The target is a bacterial phage integrase N-terminal SAM-like domain-containing protein, or possibly one domain of it: MRETKTKDLDNVFFWETAWRFLDYELLKIRKKSLNTVAAYRASLNIYIDYLENVKGIRRENICFSDLGKENLKEYLMWMTEDKKWSPKTCNLRMTAIRSLLSYASEECIDITPLSVSSKTGPMSRFSAN

The starting binder is a nanobody: QVQLVESGGGLVQAGGSLRLSCTASGYTLSGFYLAWYRQAPGKERELVAAIGPVGFTSYADSVKGRFTISRDNTKNTVSLQMDSLKPEDTAVYYCNAVDYYRRSRRELDFWGQGTQVTVSS

Folding the sequences together gives this model.
């Protein structure tokens, strides 16, 4: 899915968008508590660690396509089968990802299909709305 | 209309240095994702370095440690400092600016005309 020749620019876009979501949008615009922002950051970092340690996708290569439907389905299986986390914890992890994708889709229309797919089909059971 | 103009290319001996500059007119670069690409004859254009509005950077493995991308929003420029140049760095270097904020990235994907860099052995 990722194109080698464009991936470094998409990588910078991913990290800057994640930073803006956590440190600007949630904190400064939506006025969320520091605890809420920290919870989102932790949940997103867990997915990034999963991509690196389980999927072999290094941080300097991560882009929004790595938050696609198939990776998220595999992540959900990993959380429930390997980590054996509770449904509540799994929902927390998925909510952070969907919220980032929703924010990113407002910034860039190319993200809209990823945001939609994170909320549909098997993934809809974890939507917070 | 955004117009991007590259400068600073030329002929240099291996081991030498060059600094490329790209200046925009008609629009401010402050919200743009900026990059340098290069293309050698008969090869595909490849990303060399990228820098975002906040300042996050990324580099191709082949140039990491030798090239440095930077931006100066007050001068509406992006620069590429190229040190320890090698003959394989010979290419036309293109400046690229992308506004991810717009509805379609493609419609806001602006390119300069390119500047030649030639590294002699």
């Amino acid at each position: 899915m990722r194109e080698t020749k464009t991936k470094d620019l998409d990588n910078v876009f991913f990290w800057e968008t994640a930073w803006r979501f956590l440190d600007y949008e949630l904190l400064k615009i939506r006025k969320k508590s520091l605890n809420t922002v920290a919870a989102y950051r932790a949940s997103l970092n867990i997915y990034i660690d999963y991509l690196e340690n389980v999927k072999g996708i290094r941080r300097e290569n991560i882009c929004f396509s790595d938050l696609g439907k198939e990776n998220l389905k595999e992540y959900l299986m990993w959380m429930t089968e390997d980590k054996k986390w509770s449904p509540k914890t799994c929902n927390l992890r998925m909510t952070a990802i969907r919220s980032l994708l929703s924010y990113a889709s407002e910034e860039c229309i190319d993200i809209t299909p990823l945001s939609v797919s994170s909320k549909t089909g098997p993934m809809s059971r974890f939507s917070a709305n | 209309q955004v117009q991007l103009v590259e400068s600073g290319g030329g002929l240099v001996q291996a081991g030498g240095s060059l600094r490329l500059s790209c200046t925009a007119s008609g629009y401010t670069l402050s919200g743009f994702y900026l990059a340098w690409y290069r293309q050698a004859p008969g090869k595909e254009r490849e990303l060399v370095a990228a820098i975002g509005p906040v300042g996050f950077t990324s580099y191709a493995d082949s140039v990491k440690g030798r090239f440095t991308i930077s931006r100066d929003n007050t001068k509406n420029t992006v620069s590429l400092q190229m040190d320890s140049l090698k003959p394989e760095d010979t290419a036309v270097y293109y400046c690229n600016a992308v506004d991810y904020y717009r509805r379609s990235r493609r419609e806001l994907d602006f390119w300069g005309q390119g500047t030649q860099v030639t590294v002699s052995s």

The site centres on the target's stretch from K7 to R20, with R58, E60 and E106 to D110 alongside. At the start, binder Y33 in CDR1 hydrogen-bonds to target E16 and R20. The CDR2 backbone also bonds to E16, while binder F56 rests against target W15 and W19. In CDR3, Y100 lies against target L9 and F13 and hydrogen-bonds to D10. Numbering is sequential along each chain and follows no antibody scheme. Nothing here is measured: all structures and effects on binding are computed.

What do F56R + Y100W do to the starting binder? The predicted effect is strongly negative. The variant has no reliable placement on the target, so its contacts cannot be read. Arginine may suit the target's tryptophans less well than phenylalanine, and W100 lacks tyrosine's hydroxyl, but the round cannot separate these explanations.

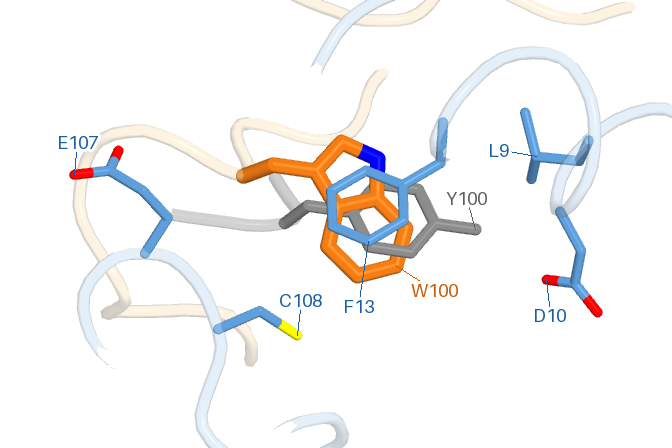
Y100W with target L9, D10, F13, E107 and C108, showing the old side chain in gray, the new in orange and target residues in blue. Each close-up shows one of several predicted models, with close polar atoms joined by dashes; the description keeps to bonds found in a majority of the models.

How does the starting binder fare with Y100S + R103L? The predicted effect is strongly negative, and no dependable binding arrangement emerges. Binder R103 only grazes target I109 and D110, whereas Y100 covers target L9 and F13. Losing that ring is the likelier cause, though neither change is tested alone.

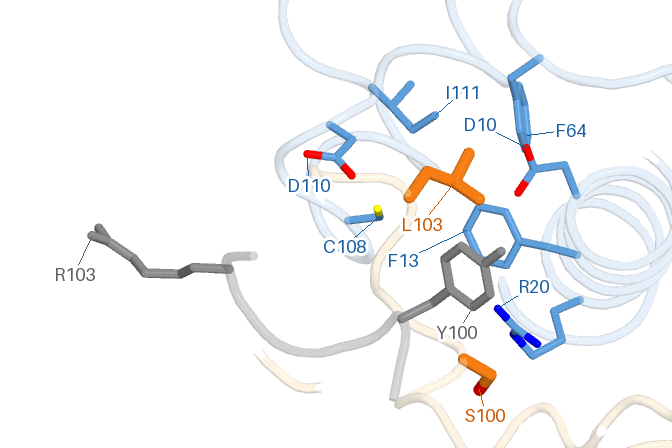
Y100S + R103L laid onto the earlier pose, with target D10, F13, C108 and D110 among the residues drawn.

What follows from Y33D + S58N? The pair has a large negative predicted effect and leaves the binder's position uncertain. Binder S58 makes little contact to begin with, but Y33 lies against target V12, F13 and E16. Aspartate would remove that ring and put a negative charge near E16, a plausible double cost. The starting design remains the running best.

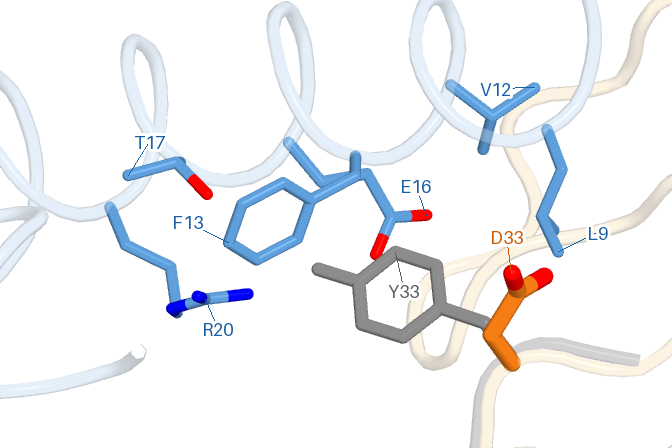
Y33D laid onto the earlier pose, with target L9, V12, F13, E16, T17 and R20.

What about S58N + E107R? The predicted effect is positive, and both changes enter the running best. Where serine only brushes the surface, binder N58 hydrogen-bonds to target N11 and the backbone of E60. Binder E107 has no lasting contact, but its replacement forms a salt bridge with target D10. The longer polar side chain and the reversed charge could each help. Since S58N is tolerated here, Y33D looks the likelier cause of the previous result.

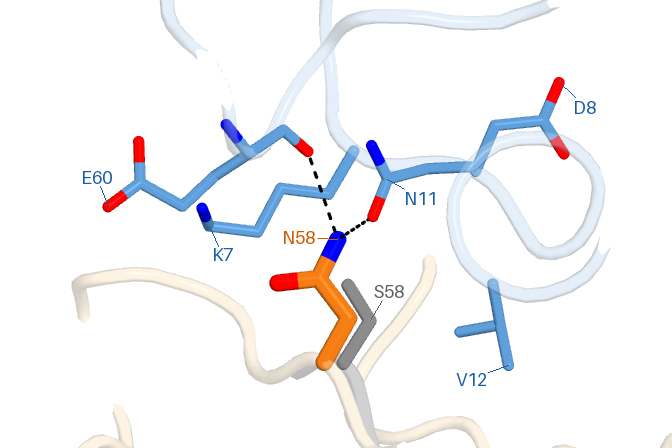
S58N with target K7, D8, N11, V12 and E60.

How does this running best respond to Y100L? The predicted effect is strongly negative. Binder Y100 hydrogen-bonds to target D10 and touches F13 and C108, while leucine keeps only the F13 contact. Binder Y33 also loses its bond to target E16, and binder A35 and A50 part from target L9. A hydrophobic side chain alone seems insufficient here.

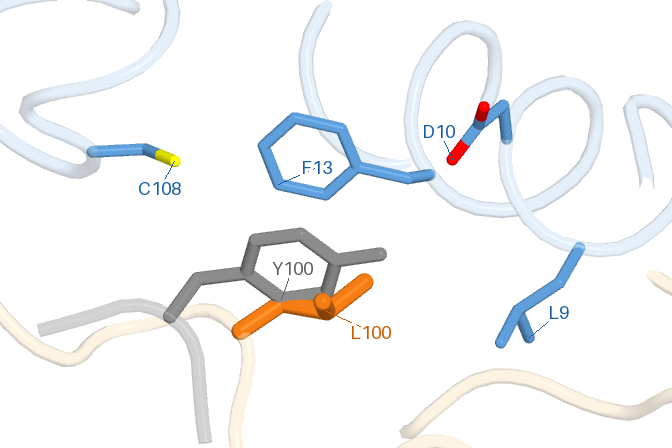
Y100L with target L9, D10, F13 and C108.

What happens with N58E + Y100F? Together they have a strongly negative predicted effect. Binder F100 lies against target L9 and F13 but has no hydroxyl to offer D10. Binder E58 loses asparagine's hydrogen bonds and sits against target E60, acid beside acid. Either loss of polar pairing could account for the result.

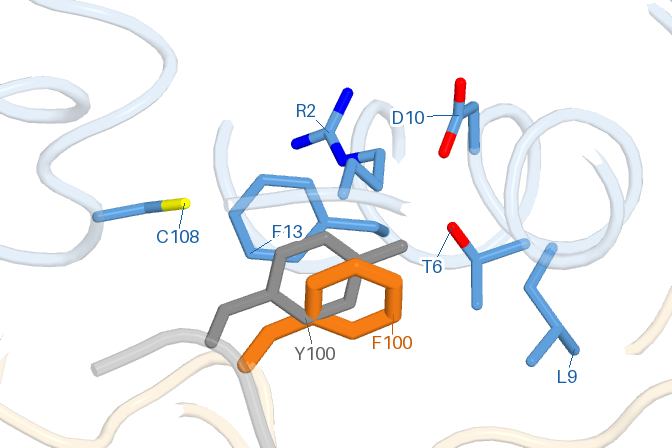
Y100F with target R2, T6, L9, D10, F13 and C108.

What does R107Y do? Its predicted effect is large and negative. The salt bridge to target D10 disappears, and tyrosine finds no stable partner. The binder shifts, and its A35 and A50 lose touch with target L9. Because this change stands alone, it suggests that the arginine helps hold the whole binder in position.

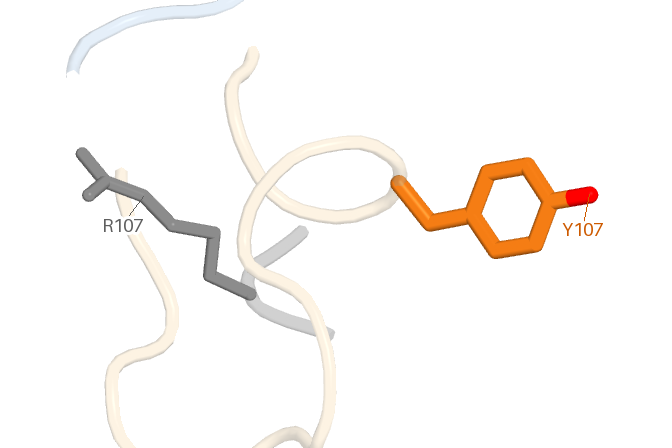
R107Y, with the old binder laid onto the new pose and no target residue near enough to draw.

How do N58H + R103V compare with the running best? The predicted effect is strongly negative. Binder H58 keeps the bond to the target's E60 backbone but trades N11 for D8, while V103 gives up arginine's faint contact with target I109. Binder A50 also leaves target L9. The N11 bond or the positive charge may matter, but these modest differences do not readily explain so large a drop.

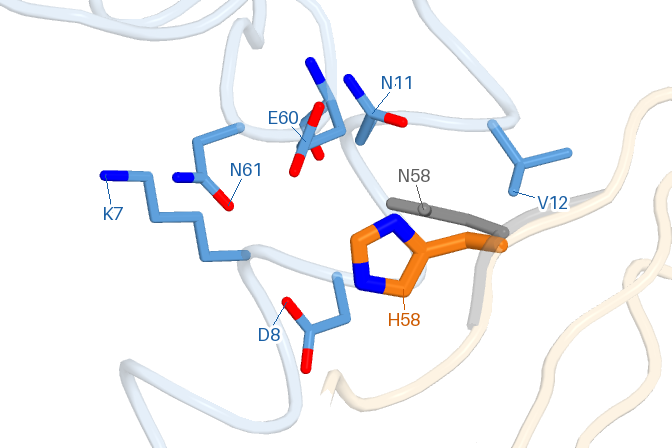
N58H with target K7, D8, N11, V12, E60 and N61.

What comes of Y101R + R107L? A strongly negative effect is predicted. Binder position 101 skims target E107 with either side chain. Binder L107 cannot form the salt bridge to target D10 and only brushes C108 and D110. That loss echoes R107Y, making it the more probable cause.

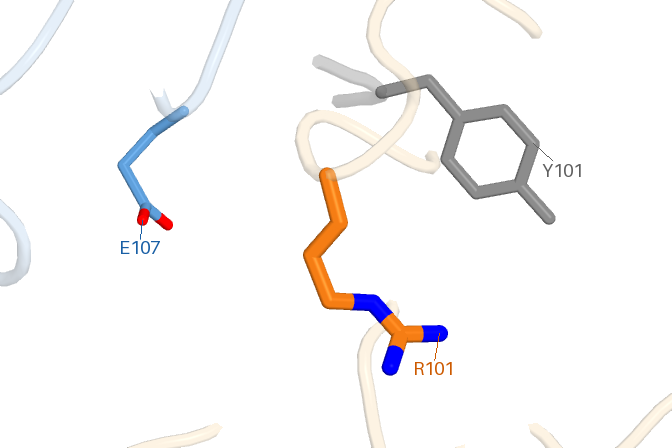
Y101R with target E107.

What is the result of S104G + D109N? The predicted effect is positive, and the pair joins the running best. Locally little differs: binder position 104 still grazes target I109, and binder position 109 still has no steady partner. Elsewhere, binder Y37 gains a hydrogen bond to the target's L9 backbone, and binder R107 gains a salt bridge with target D110. Glycine may let CDR3 bend more easily, and removing an acid may suit this acidic surface, but neither can be credited alone.

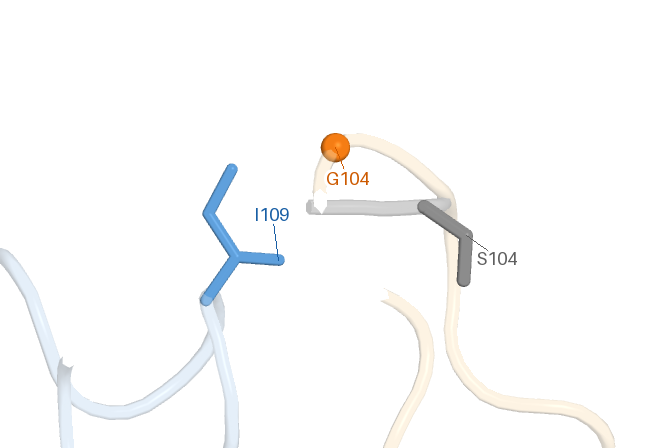
S104G with target I109.

Where do Y101R + R105G leave the design? The predicted effect is roughly neutral, so the running best stays as it is. Binder Y101 now rests against target E107, which R101 only just reaches in this variant. Binder position 105 remains at the fringe of target I109, and binder Y37 loses its bond to target L9. These losses appear to be small or offset.

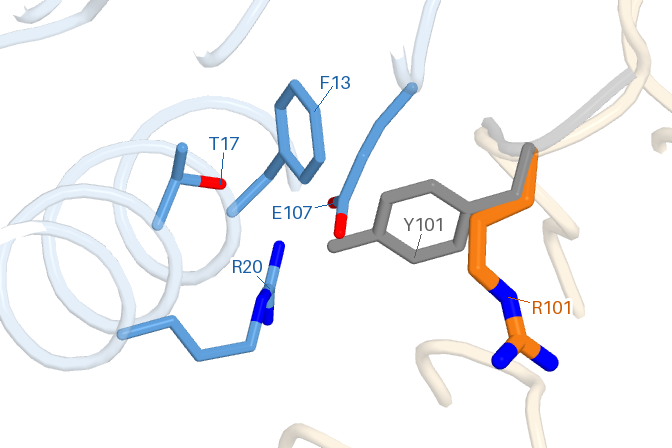
Y101R with target F13, T17, R20 and E107.

How does Y100R fare? The predicted effect is negative. Arginine forms a salt bridge with target D10 in place of tyrosine's hydrogen bond and still touches F13, but loses C108. Binder R103 gains contact with target E106, while binder Y33 lets go of target E16 and binder Y37 loses its bond to target L9. Pairing with D10 may explain why arginine costs less than leucine, yet it seems no substitute for tyrosine's shape.

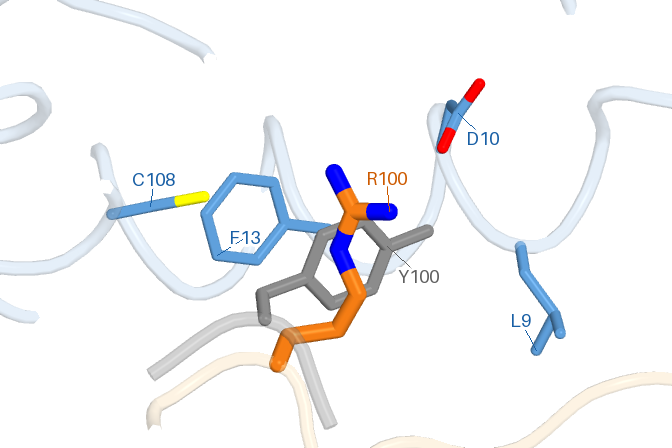
Y100R with target L9, D10, F13 and C108.

What does Y101R do by itself? Its predicted effect is positive, and it is carried into the running best. Where tyrosine simply touches target E107, arginine adds a salt bridge, and it also lies against target R20 despite their like charges. The backbones of binder R102 and R103 now hydrogen-bond to the backbone of target E107. The earlier neutral variant differs only by R105G, so that change appears to cancel the benefit, perhaps by altering the loop's shape.

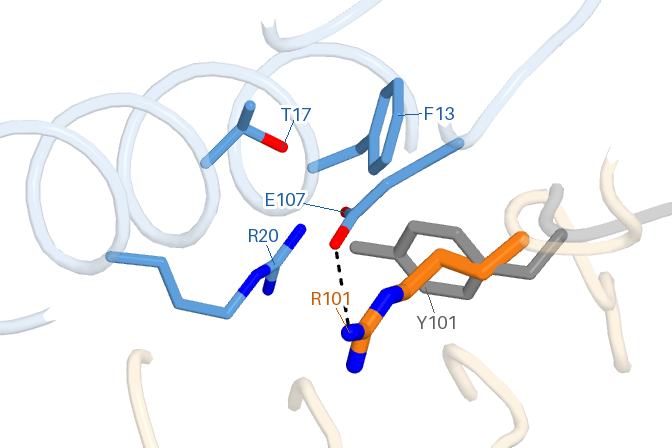
Y101R with target F13, T17, R20 and E107.

What happens with G52K + F56L? The predicted effect is strongly negative, with no trustworthy placement of the binder. Binder G52 sits close to target V12 and E16, where lysine may have no room. Leucine also removes the ring that binder F56 lays against target W15 and W19. Either could unseat CDR2.

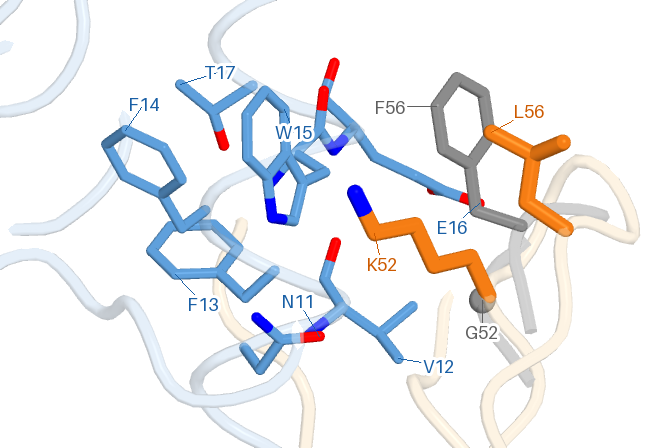
G52K + F56L laid onto the earlier pose, with target N11 to T17.

How does the running best take Y100M + G104I? A large negative effect is predicted. Methionine retains contact with target F13 but loses C108 and tyrosine's bonds to the side chain and backbone of D10. Binder I104, like glycine, only skims target I109. Binder Y37 loses its bond to target L9, and binder L47 and Y59 release target K7. The pattern at position 100 resembles Y100L, though isoleucine may add a cost of its own.

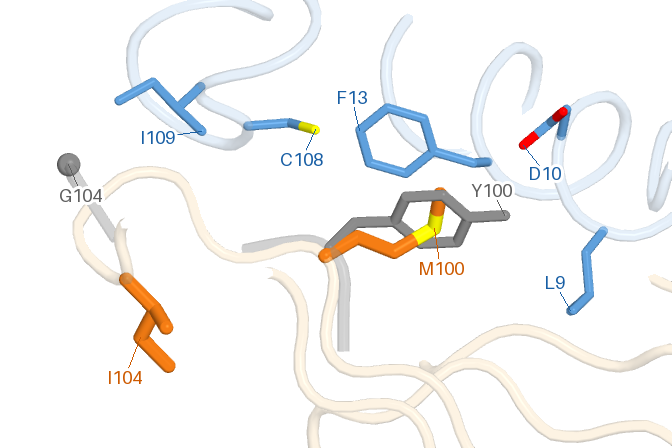
Y100M + G104I with target L9, D10, F13, C108 and I109.

What do R102L + R103L bring? The predicted effect is negative. Both positions lose their backbone bonds to target E107, and binder R101 loses its salt bridge to the same residue. Leucine has the same backbone groups as arginine, so the side chains probably act indirectly, through loop shape or attraction to the acidic patch.

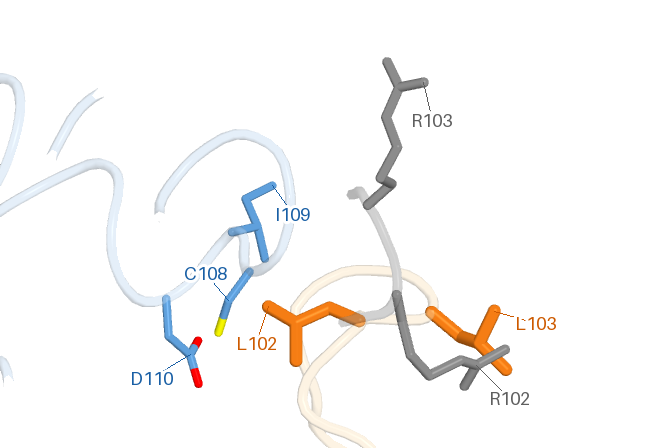
R102L + R103L, with the old binder laid onto the new pose beside target C108, I109 and D110.

What is the effect of G104Y? It is predicted to be strongly negative. Glycine's light contact with target I109 disappears, and tyrosine gains nothing lasting in return. The binder shifts, breaking its Y37 bond to target L9 and its L47 and Y59 contacts with target K7. Together with the earlier changes at position 104, this suggests that the loop prefers a small, flexible residue there.

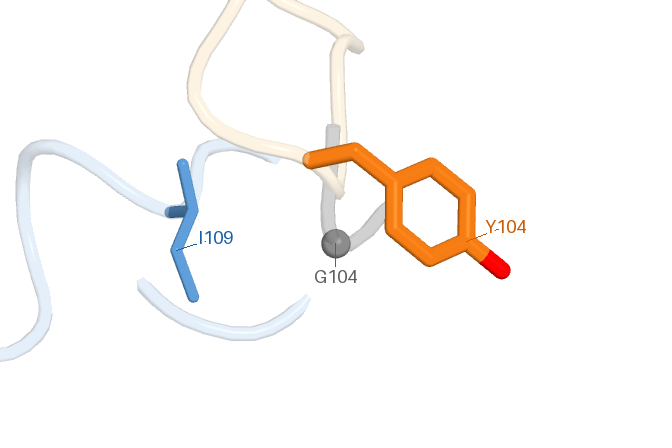
G104Y with target I109.

The best design overall carries S58N + Y101R + S104G + E107R + D109N, with a strongly positive predicted effect relative to the start and a confidently modelled interface: QVQLVESGGGLVQAGGSLRLSCTASGYTLSGFYLAWYRQAPGKERELVAAIGPVGFTNYADSVKGRFTISRDNTKNTVSLQMDSLKPEDTAVYYCNAVDYRRRGRRRLNFWGQGTQVTVSS

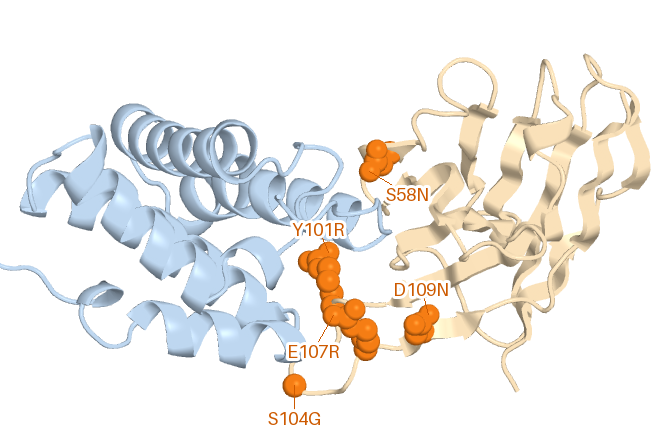
The whole final complex, with the target in pale blue, the binder in pale orange and side chains that differ from the start as orange spheres.

Against this target, the predictions favor an aromatic core bordered by hydrogen bonds and positive charge. Binder position 100 is best as tyrosine, whose ring covers target F13 and C108 while its hydroxyl can engage D10. Binder Y33 pairs with target E16 and R20, and binder F56 covers target W15 and W19, although both are varied only alongside other changes. Binder A35, A50 and V98 surround target L9, and the neutral amide of binder N58 suits target N11 and the E60 backbone.

In CDR3, the predictions favor arginine at 107 for target D10 and D110, and arginine at 101 for target E107. They also favor keeping the surrounding loop, including binder R102, R103, G104, R105 and N109, even where side chains make little contact. The changes to avoid are replacing the core aromatics, putting acids near target E16 or E60, stripping arginines from CDR3, and adding bulk at binder position 104 or, less certainly, 52.